# Mutations in an antibody Fv against a Helcococcus ATP-binding protein

The surface covered by this antibody Fv was a face of β-strands and adjoining loops on an ATP-binding protein from Helcococcus. Aromatic and methionine side chains lay there beside a patch of charged residues.

Target sequence: MYKGGQMEYFFYKEFCGGIKNINKLVDKILKDVTPILNEDLLFDIRLILNELLINCHEHGNKYDEKKCIELEFMINDKTIYFSVRDEGKGITDRKTYENSECKCHGRGLILVESLVDDIKFEKNKVKCFIKL

Starting Fv: VH: DVQLQESGPSLVKPSQTLSLTCSVTGDSIDSGFWSWIRKFPGNRLEYMGYVYPFGYTLYNPSLKSRISITRDTSKNQYYLDLNSVTTEDTATYYCANNNQHYWGQGTLVTVSA VL: DIVLTQSPATLSVTPGNSVSLSCRASQSVFGDAHWYQQKSHESPRLLIKAVSSRLSGIPSRFSGSGSGTDFTLSINSVETEDFGMYFCQQFHNNLWTFGGGTKLEIK

Here is the predicted structure of the unmutated complex.
Amino acid sequence: MYKGGQMEYFFYKEFCGGIKNINKLVDKILKDVTPILNEDLLFDIRLILNELLINCHEHGNKYDEKKCIELEFMINDKTIYFSVRDEGKGITDRKTYENSECKCHGRGLILVESLVDDIKFEKNKVKCFIKL
Amino acid sequence: DVQLQESGPSLVKPSQTLSLTCSVTGDSIDSGFWSWIRKFPGNRLEYMGYVYPFGYTLYNPSLKSRISITRDTSKNQYYLDLNSVTTEDTATYYCANNNQHYWGQGTLVTVSA
Amino acid sequence: DIVLTQSPATLSVTPGNSVSLSCRASQSVFGDAHWYQQKSHESPRLLIKAVSSRLSGIPSRFSGSGSGTDFTLSINSVETEDFGMYFCQQFHNNLWTFGGGTKLEIK
């Protein structure tokens, strides 16, 4: 059994339609969690969600709005957890991560790494953790 | 490729606990949504519940007093316990991954005296 | 609670004709509507995810459409292998629900 504790927020969504739906989704999540998180975390969460989801659309799905993005987002008493998945090859493609992401498009994931306590890459899924 | 396989008894007596195991290969159950679903005679599907990251669960409210879903990540298995069964619990039970929509083959469980 | 109502309950069709199956949600599911096919003695098979996204390997005669609370699965030129049960499904608000199903049978 997980020893974490009390679940405070959980959100799951699989969606298509690209950038316009990303903005609506991020706005909904931040509205939902405003009573739970302080302003510094709300700012960081918005930045992290935008960068992760835009990366899925642009790099994973190659701007194809017919492809979908999956988001898991959770807050318990110890952790904020994010998971995003696209329909691409994934970040475990070391060549894509090192060559293009760092130069022009990878700045967002570098920024996310600086804002979270742990980040894991599993094929086309990225998992991030913030310790509370 | 992800595979799910249900196992457990095919016959359970009324008032007993129905216990099933789902064995998963090809993906780790420590992330994603791992569920139990049943199909009644007459082709109605009922979602029973799932276990998700950190071992949290969500159950169909109609079952919440009788259902328990647990997992063992070291064995990559998750489990269904349904207490106090009646003949109305006779169904084909499936384990399934919600995220990638993989399903097991299903196992028929008959509840009969 | 989100209730999914499928209609019709049974649809009889001659192979070669086209059909549409309806699914109505009791509240908006924000595009989190999916379609499954289940033939006798088989596990459910996902056909369409997120309203209209057809999975790889699913014949192009299957298509999904809709928005908000109303969703449709269309099958153009039904083939004999298409007969069976069809379920809509949603996962909005963290609880899966299924519609009651539509049985597609030969006329």
């Amino acid at each position: 059994m997980y020893k974490g504790g009390q679940m405070e927020y959980f959100f799951y969504k699989e969606f298509c339609g690209g950038i316009k739906n990303i903005n609506k989704l991020v706005d909904k999540i931040l509205k939902d969690v405003t009573p739970i998180l302080n302003e510094d975390l709300l700012f960081d969460i918005r930045l992290i969600l935008n960068e992760l989801l835009i990366n899925c659309h642009e790099h994973g799905n190659k701007y194809d709005e017919k492809k979908c993005i999956e988001l898991e987002f959770m807050i318990n008493d110890k952790t904020i957890y994010f998971s995003v998945r696209d329909e691409g090859k994934g970040i475990t493609d070391r060549k894509t991560y090192e060559n293009s992401e760092c130069k022009c498009h990878g700045r967002g994931l570098i920024l996310v790494e600086s804002l979270v306590d742990d980040i894991k890459f599993e094929k086309n899924k990225v998992k991030c953790f913030i310790k509370l | 490729d992800v595979q799910l396989q249900e196992s457990g008894p095919s016959l359970v007596k009324p008032s007993q606990t129905l216990s099933l195991t789902c064995s998963v290969t090809g993906d780790s159950i420590d992330s994603g949504f791992w569920s139990w679903i049943r199909k009644f005679p007459g082709n109605r599907l009922e979602y029973m519940g799932y276990v998700y990251p950190f071992g949290y669960t969500l159950y169909n409210p109609s079952l919440k007093s009788r259902i328990s879903i647990t997992r063992d990540t070291s064995k990559n298995q998750y489990y269904l316990d349904l207490n106090s069964v009646t003949t109305e619990d006779t169904a084909t039970y499936y384990c399934a991954n919600n995220n990638q929509h993989y399903w097991g083959q299903g196992t028929l469980v008959t509840v009969s005296a | 609670d989100i209730v999914l109502t499928q209609s019709p309950a049974t649809l009889s069709v001659t192979p070669g004709n086209s059909v549409s199956l309806s699914c109505r949600a009791s509240q908006s599911v924000f595009g989190d509507a999916h379609w499954y096919q289940q033939k006798s003695h088989e596990s459910p098979r996902l056909l369409i995810k997120a309203v209209s996204s057809r999975l790889s390997g699913i014949p192009s005669r299957f298509s999904g459409s809709g928005s908000g609370t109303d969703f449709t699965l269309s099958i153009n030129s039904v083939e004999t292998e298409d007969f069976g049960m069809y379920f809509c499904q949603q996962f909005h608000n963290n609880l899966w629900t299924f519609g009651g199903g539509t049985k597609l049978e030969i006329k």

Structures and outcomes were computed rather than measured, with each change in binding reflecting how a structure prediction model rated the variant's interface. HC and LC mark the binder's heavy and light chains, unprefixed residues belong to the target, and numbering is sequential along each chain.

## HC G32->R

The HC G32->R candidate was predicted to bind far more weakly than the starting Fv, the first incumbent. The CDR-H1 glycine had only grazed E72, and with arginine the complex could not be placed reliably. There may have been too little room for a long side chain. The mutation was dropped.

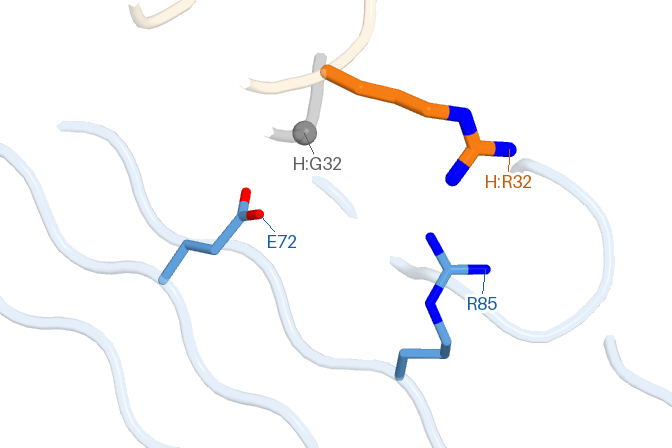
HC G32->R is shown with E72 and R85, with the old residue gray, the new side chain orange and target residues blue. Dashes in these pictures mark polar contacts in a single prediction; the description keeps to bonds found in a majority of the models.

## HC F54->N

Versus the incumbent, HC F54->N was modelled as a much weaker binder. The CDR-H2 phenylalanine had rested against Y2, M74, Y81 and F129, whereas the asparagine candidate had no dependable binding geometry. A small polar amide probably could not replace a ring in this hydrophobic cluster. Phenylalanine was retained.

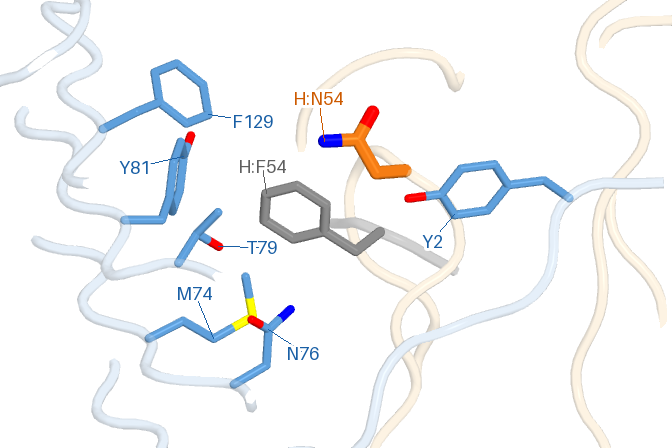
HC F54->N is shown with Y2, M74, Y81 and F129.

## HC F33->L

For HC F33->L, predicted binding improved greatly. In CDR-H1, phenylalanine had contacted F10, Y12 and E72, and leucine kept the latter two. Elsewhere, HC H101 gained a hydrogen bond to E14, while HC Y52 lost contact with M74. The smaller hydrophobic side chain may have let neighbouring loops settle better against the strands. This candidate became the incumbent.

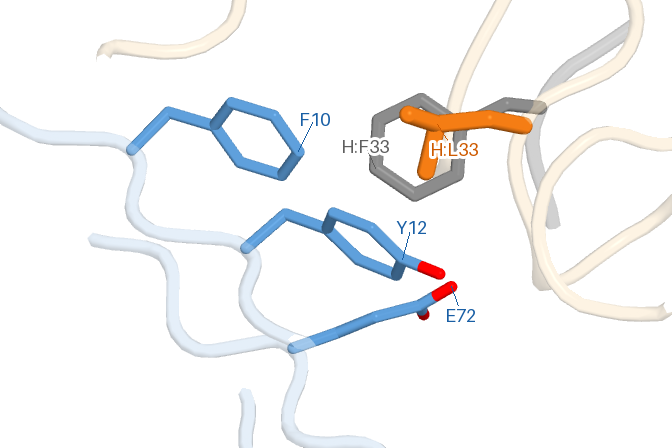
HC F33->L is shown with F10, Y12 and E72.

## HC N99->G/LC S53->I

HC N99->G/LC S53->I seemed to enhance computed affinity. In CDR-H3, asparagine's packing against Y12 gave way to a hydrogen bond from the glycine backbone to the same residue. In CDR-L2, serine's hydrogen bond to the K66 backbone was replaced by isoleucine packing against C16 and K66, whose side chains both offer nonpolar surface.

HC Y52 regained M74 and HC F54 reached G4, although LC N94 lost its hydrogen bond to the F10 backbone. Neither mutation was tested alone, so the gain belonged to the pair. Both were carried forward alongside HC F33->L.

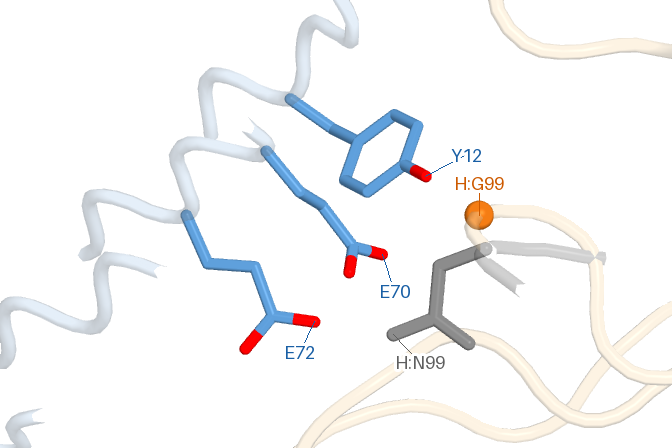
HC N99->G is shown with Y12, E70 and E72.

## HC N98->K/LC F91->S

With HC N98->K/LC F91->S introduced, predicted affinity fell sharply. HC position 98, in CDR-H3, only brushed Y12 before and after. In CDR-L3, phenylalanine had packed against Y12, whereas serine merely skimmed K13. The incumbent's salt bridge between HC D27 and K125 also disappeared. Lost aromatic packing was a plausible cause, but the mutations were not separated. Neither was kept.

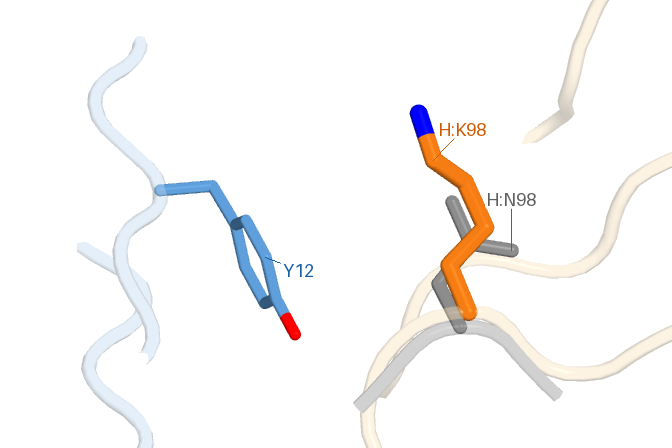
HC N98->K is shown with Y12.

## HC P53->L

With HC P53->L installed, the Fv was expected to be a roughly equivalent binder. The CDR-H2 proline had touched E72 and Y81, and leucine kept only Y81. HC F54 lost Y81, while the HC D27 salt bridge and HC S31 packing at K125 vanished. These losses did not explain the unchanged outcome. The incumbent stood.

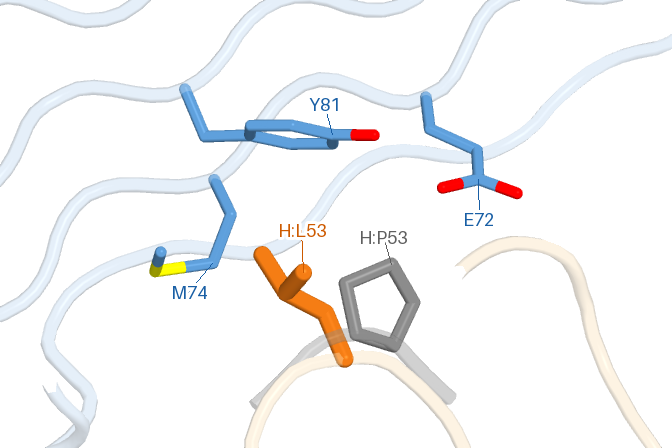
HC P53->L is shown with E72, M74 and Y81.

## LC W96->Y

The LC W96->Y candidate and the incumbent were predicted to bind about equally. The CDR-L3 tryptophan had made no persistent contact, and tyrosine scarcely reached Y12. LC N94 recovered its hydrogen bond to the F10 backbone as HC G99 lost its bond to Y12, possibly an even exchange. Tryptophan was retained.

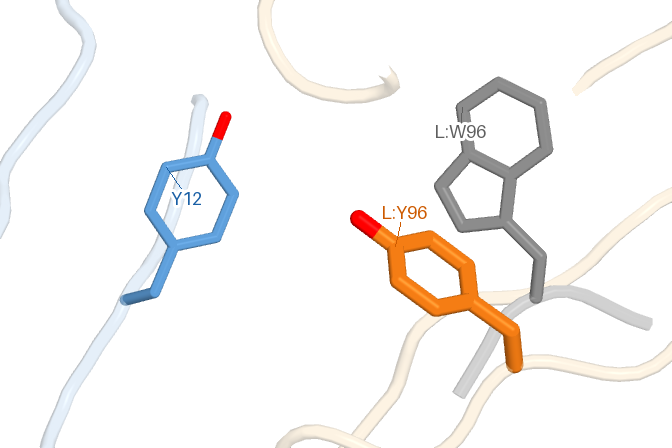
LC W96->Y is shown with Y12.

## HC S31->N/HC Y52->S

Versus the incumbent, HC S31->N/HC Y52->S was modelled as far weaker. In CDR-H1, asparagine still lay against K125 but exchanged serine's hydrogen bond to it for bonds to E122 and K127. In CDR-H2, tyrosine had covered M7, F10 and M74, whereas serine made no lasting contact. The new polar bonds perhaps could not offset uncovering that hydrophobic patch, though either mutation could have contributed. The pair was discarded.

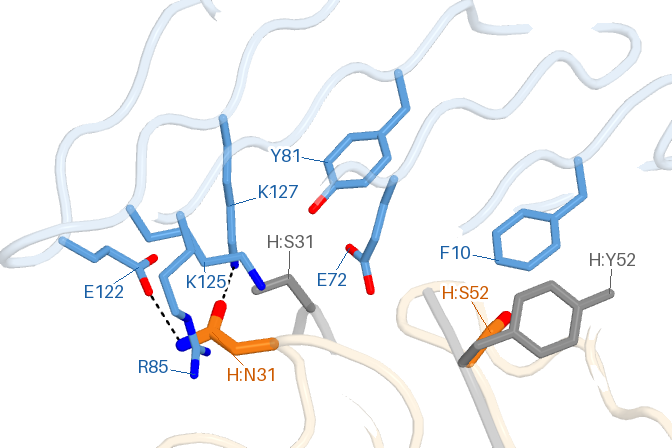
HC S31->N/HC Y52->S is shown with F10, E122, K125 and K127.

## HC Y56->V/HC N98->K

For HC Y56->V/HC N98->K, computed binding worsened greatly. The CDR-H2 tyrosine had lain across G4, G5, M7 and M74, hydrogen bonding to N76 and the G5 backbone. Valine reached only M7. The lysine packed against Y12 and formed a salt bridge with E14, but HC D27 lost its bridge to K125. The pair alone could not show how the cost was divided, and the incumbent remained.

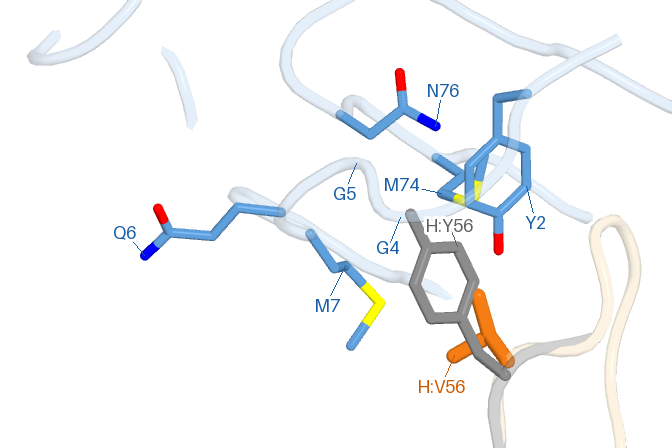
HC Y56->V is shown with Y2, G4, G5, M7, M74 and N76.

## HC Y56->V

HC Y56->V alone seemed to diminish predicted affinity. Valine again kept only M7, lacking the ring's reach and the hydroxyl group. HC Y50 gained contact with F10, and HC Y52 shifted from M7 toward Y12 and the F11 backbone. The decline was plain but smaller than for the preceding pair, suggesting that HC N98->K had added a penalty there despite its salt bridge. Tyrosine was retained.

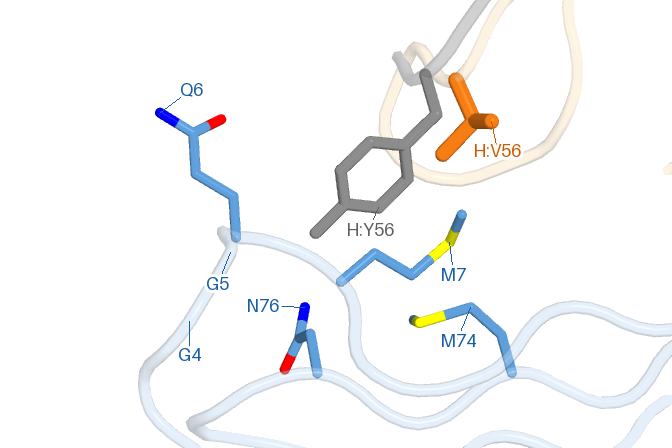
HC Y56->V is shown with G4, G5, M7, M74 and N76.

## HC G32->D

With HC G32->D introduced, modelled affinity fell steeply. In the incumbent, the glycine backbone hydrogen bonded to E72, while aspartate yielded no trustworthy arrangement of the complex. Repulsion from E72 was possible, but arginine had also fared badly here, so crowding or a need for glycine's flexibility better fitted both results. The mutation was dropped.

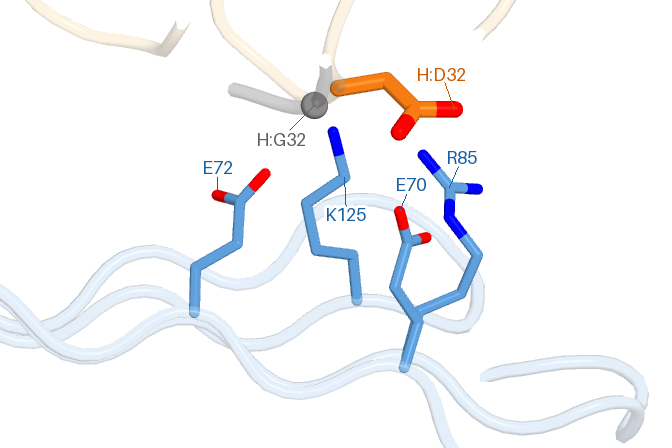
HC G32->D is overlaid on the earlier design's pose, with E70, E72, R85 and K125.

## HC Y52->S/HC Y56->V

With HC Y52->S/HC Y56->V installed, the Fv was expected to be a markedly inferior binder. Both replacements contacted only F10, giving up the tyrosines' coverage of M7 and M74 and the hydrogen bonds from HC Y56. The decline exceeded that for HC Y56->V alone, implying that the ring at HC position 52 also mattered. Neither mutation was kept.

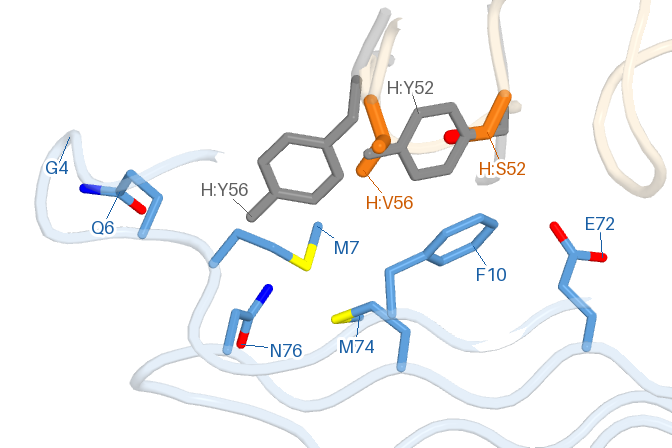
HC Y52->S/HC Y56->V is shown with M7, F10, M74 and N76.

## HC L33->Y

The HC L33->Y candidate was predicted to bind much more weakly than the incumbent. Leucine had by then contacted only Y12, and tyrosine added E72. However, HC P53 lost E72, and K125 lost its salt bridge with HC D27 and its packing with HC S31. Since phenylalanine had also trailed leucine, an aromatic ring was probably too bulky here. Leucine stayed.

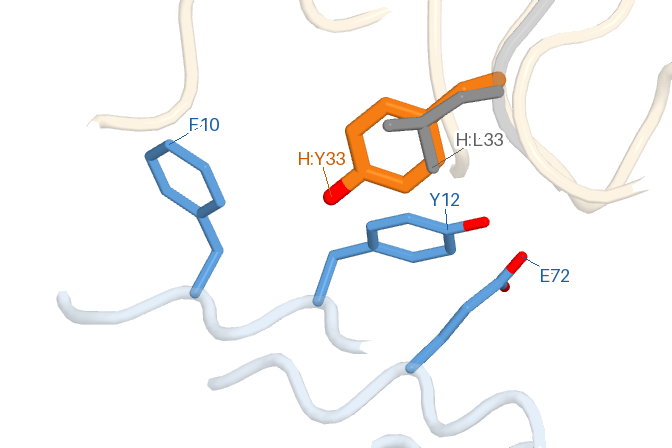
HC L33->Y is shown with F10, Y12 and E72.

## HC S28->V

HC S28->V seemed to leave computed affinity essentially intact. The CDR-H1 serine had grazed K125, and valine made similarly marginal contact with E122 and K125, consistent with a tolerant position at the rim. The incumbent was unchanged.

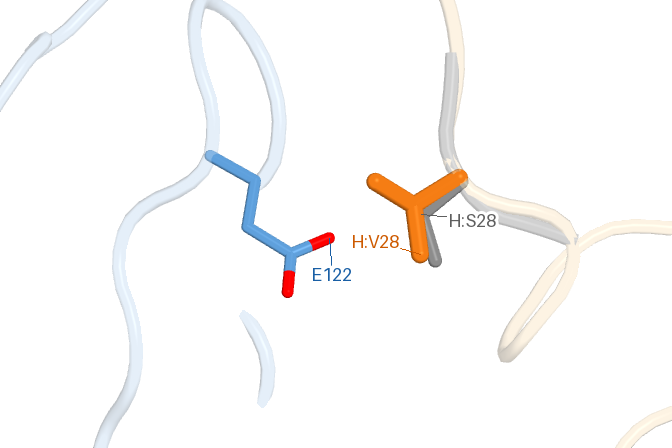
HC S28->V is shown with E122.

## HC S31->N/LC F91->S

With HC S31->N/LC F91->S introduced, predicted affinity dropped far below the incumbent's. Asparagine again redirected hydrogen bonding from K125 to E122 and K127, and serine gave up phenylalanine's packing against Y12. LC W96 gained contact with Y12, while HC Y52 lost M74 and HC F54 lost G4. Neither mutation had been tested alone, so their shares remained unresolved. Both were discarded.

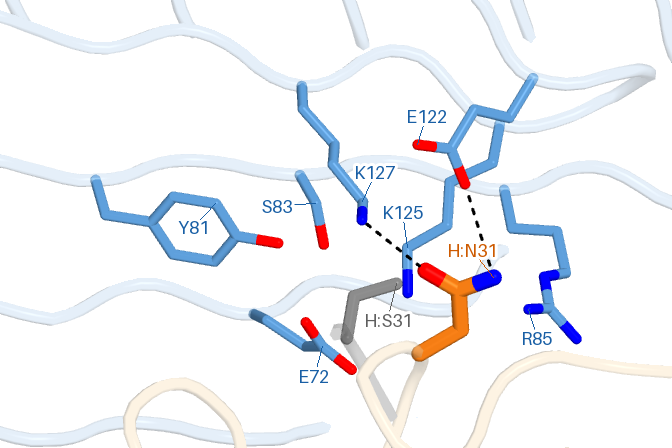
HC S31->N is shown with E122, K125 and K127.

## The final design and what the predictions favored

The best design carried HC F33->L/HC N99->G/LC S53->I. It had a confidently modelled interface and was predicted to bind far better than the starting Fv.

Final Fv: VH: DVQLQESGPSLVKPSQTLSLTCSVTGDSIDSGLWSWIRKFPGNRLEYMGYVYPFGYTLYNPSLKSRISITRDTSKNQYYLDLNSVTTEDTATYYCANNGQHYWGQGTLVTVSA VL: DIVLTQSPATLSVTPGNSVSLSCRASQSVFGDAHWYQQKSHESPRLLIKAVSIRLSGIPSRFSGSGSGTDFTLSINSVETEDFGMYFCQQFHNNLWTFGGGTKLEIK

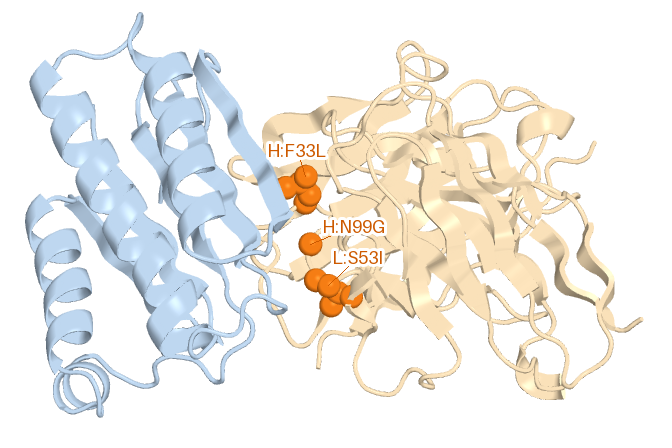
The final complex is shown with the target pale blue, the binder pale orange and the side chains that differ from the start as orange spheres.

The predictions favored aromatic side chains at HC Y52, HC F54 and HC Y56, covering the hydrophobic surface around M7, F10, M74 and Y81. Near Y12 and E72 they favored compact residues, namely glycine at HC position 32 and leucine at HC position 33. HC G99 and LC I53 were favored as a pair, and support for HC S31 and the LC F91 ring likewise came only from paired mutations. Polar contacts completed the modelled interface without being tested directly: HC D27 with R85 and K125, HC Q100 with R85, HC H101 with E14, and LC K49 with E14 and E87.

The substitutions tried at HC S28, HC P53 and LC W96 made little difference. The predictions disfavored shrinking the CDR-H2 aromatics, placing a charged side chain at HC position 32 or a ring at HC position 33, and probably lysine at HC position 98.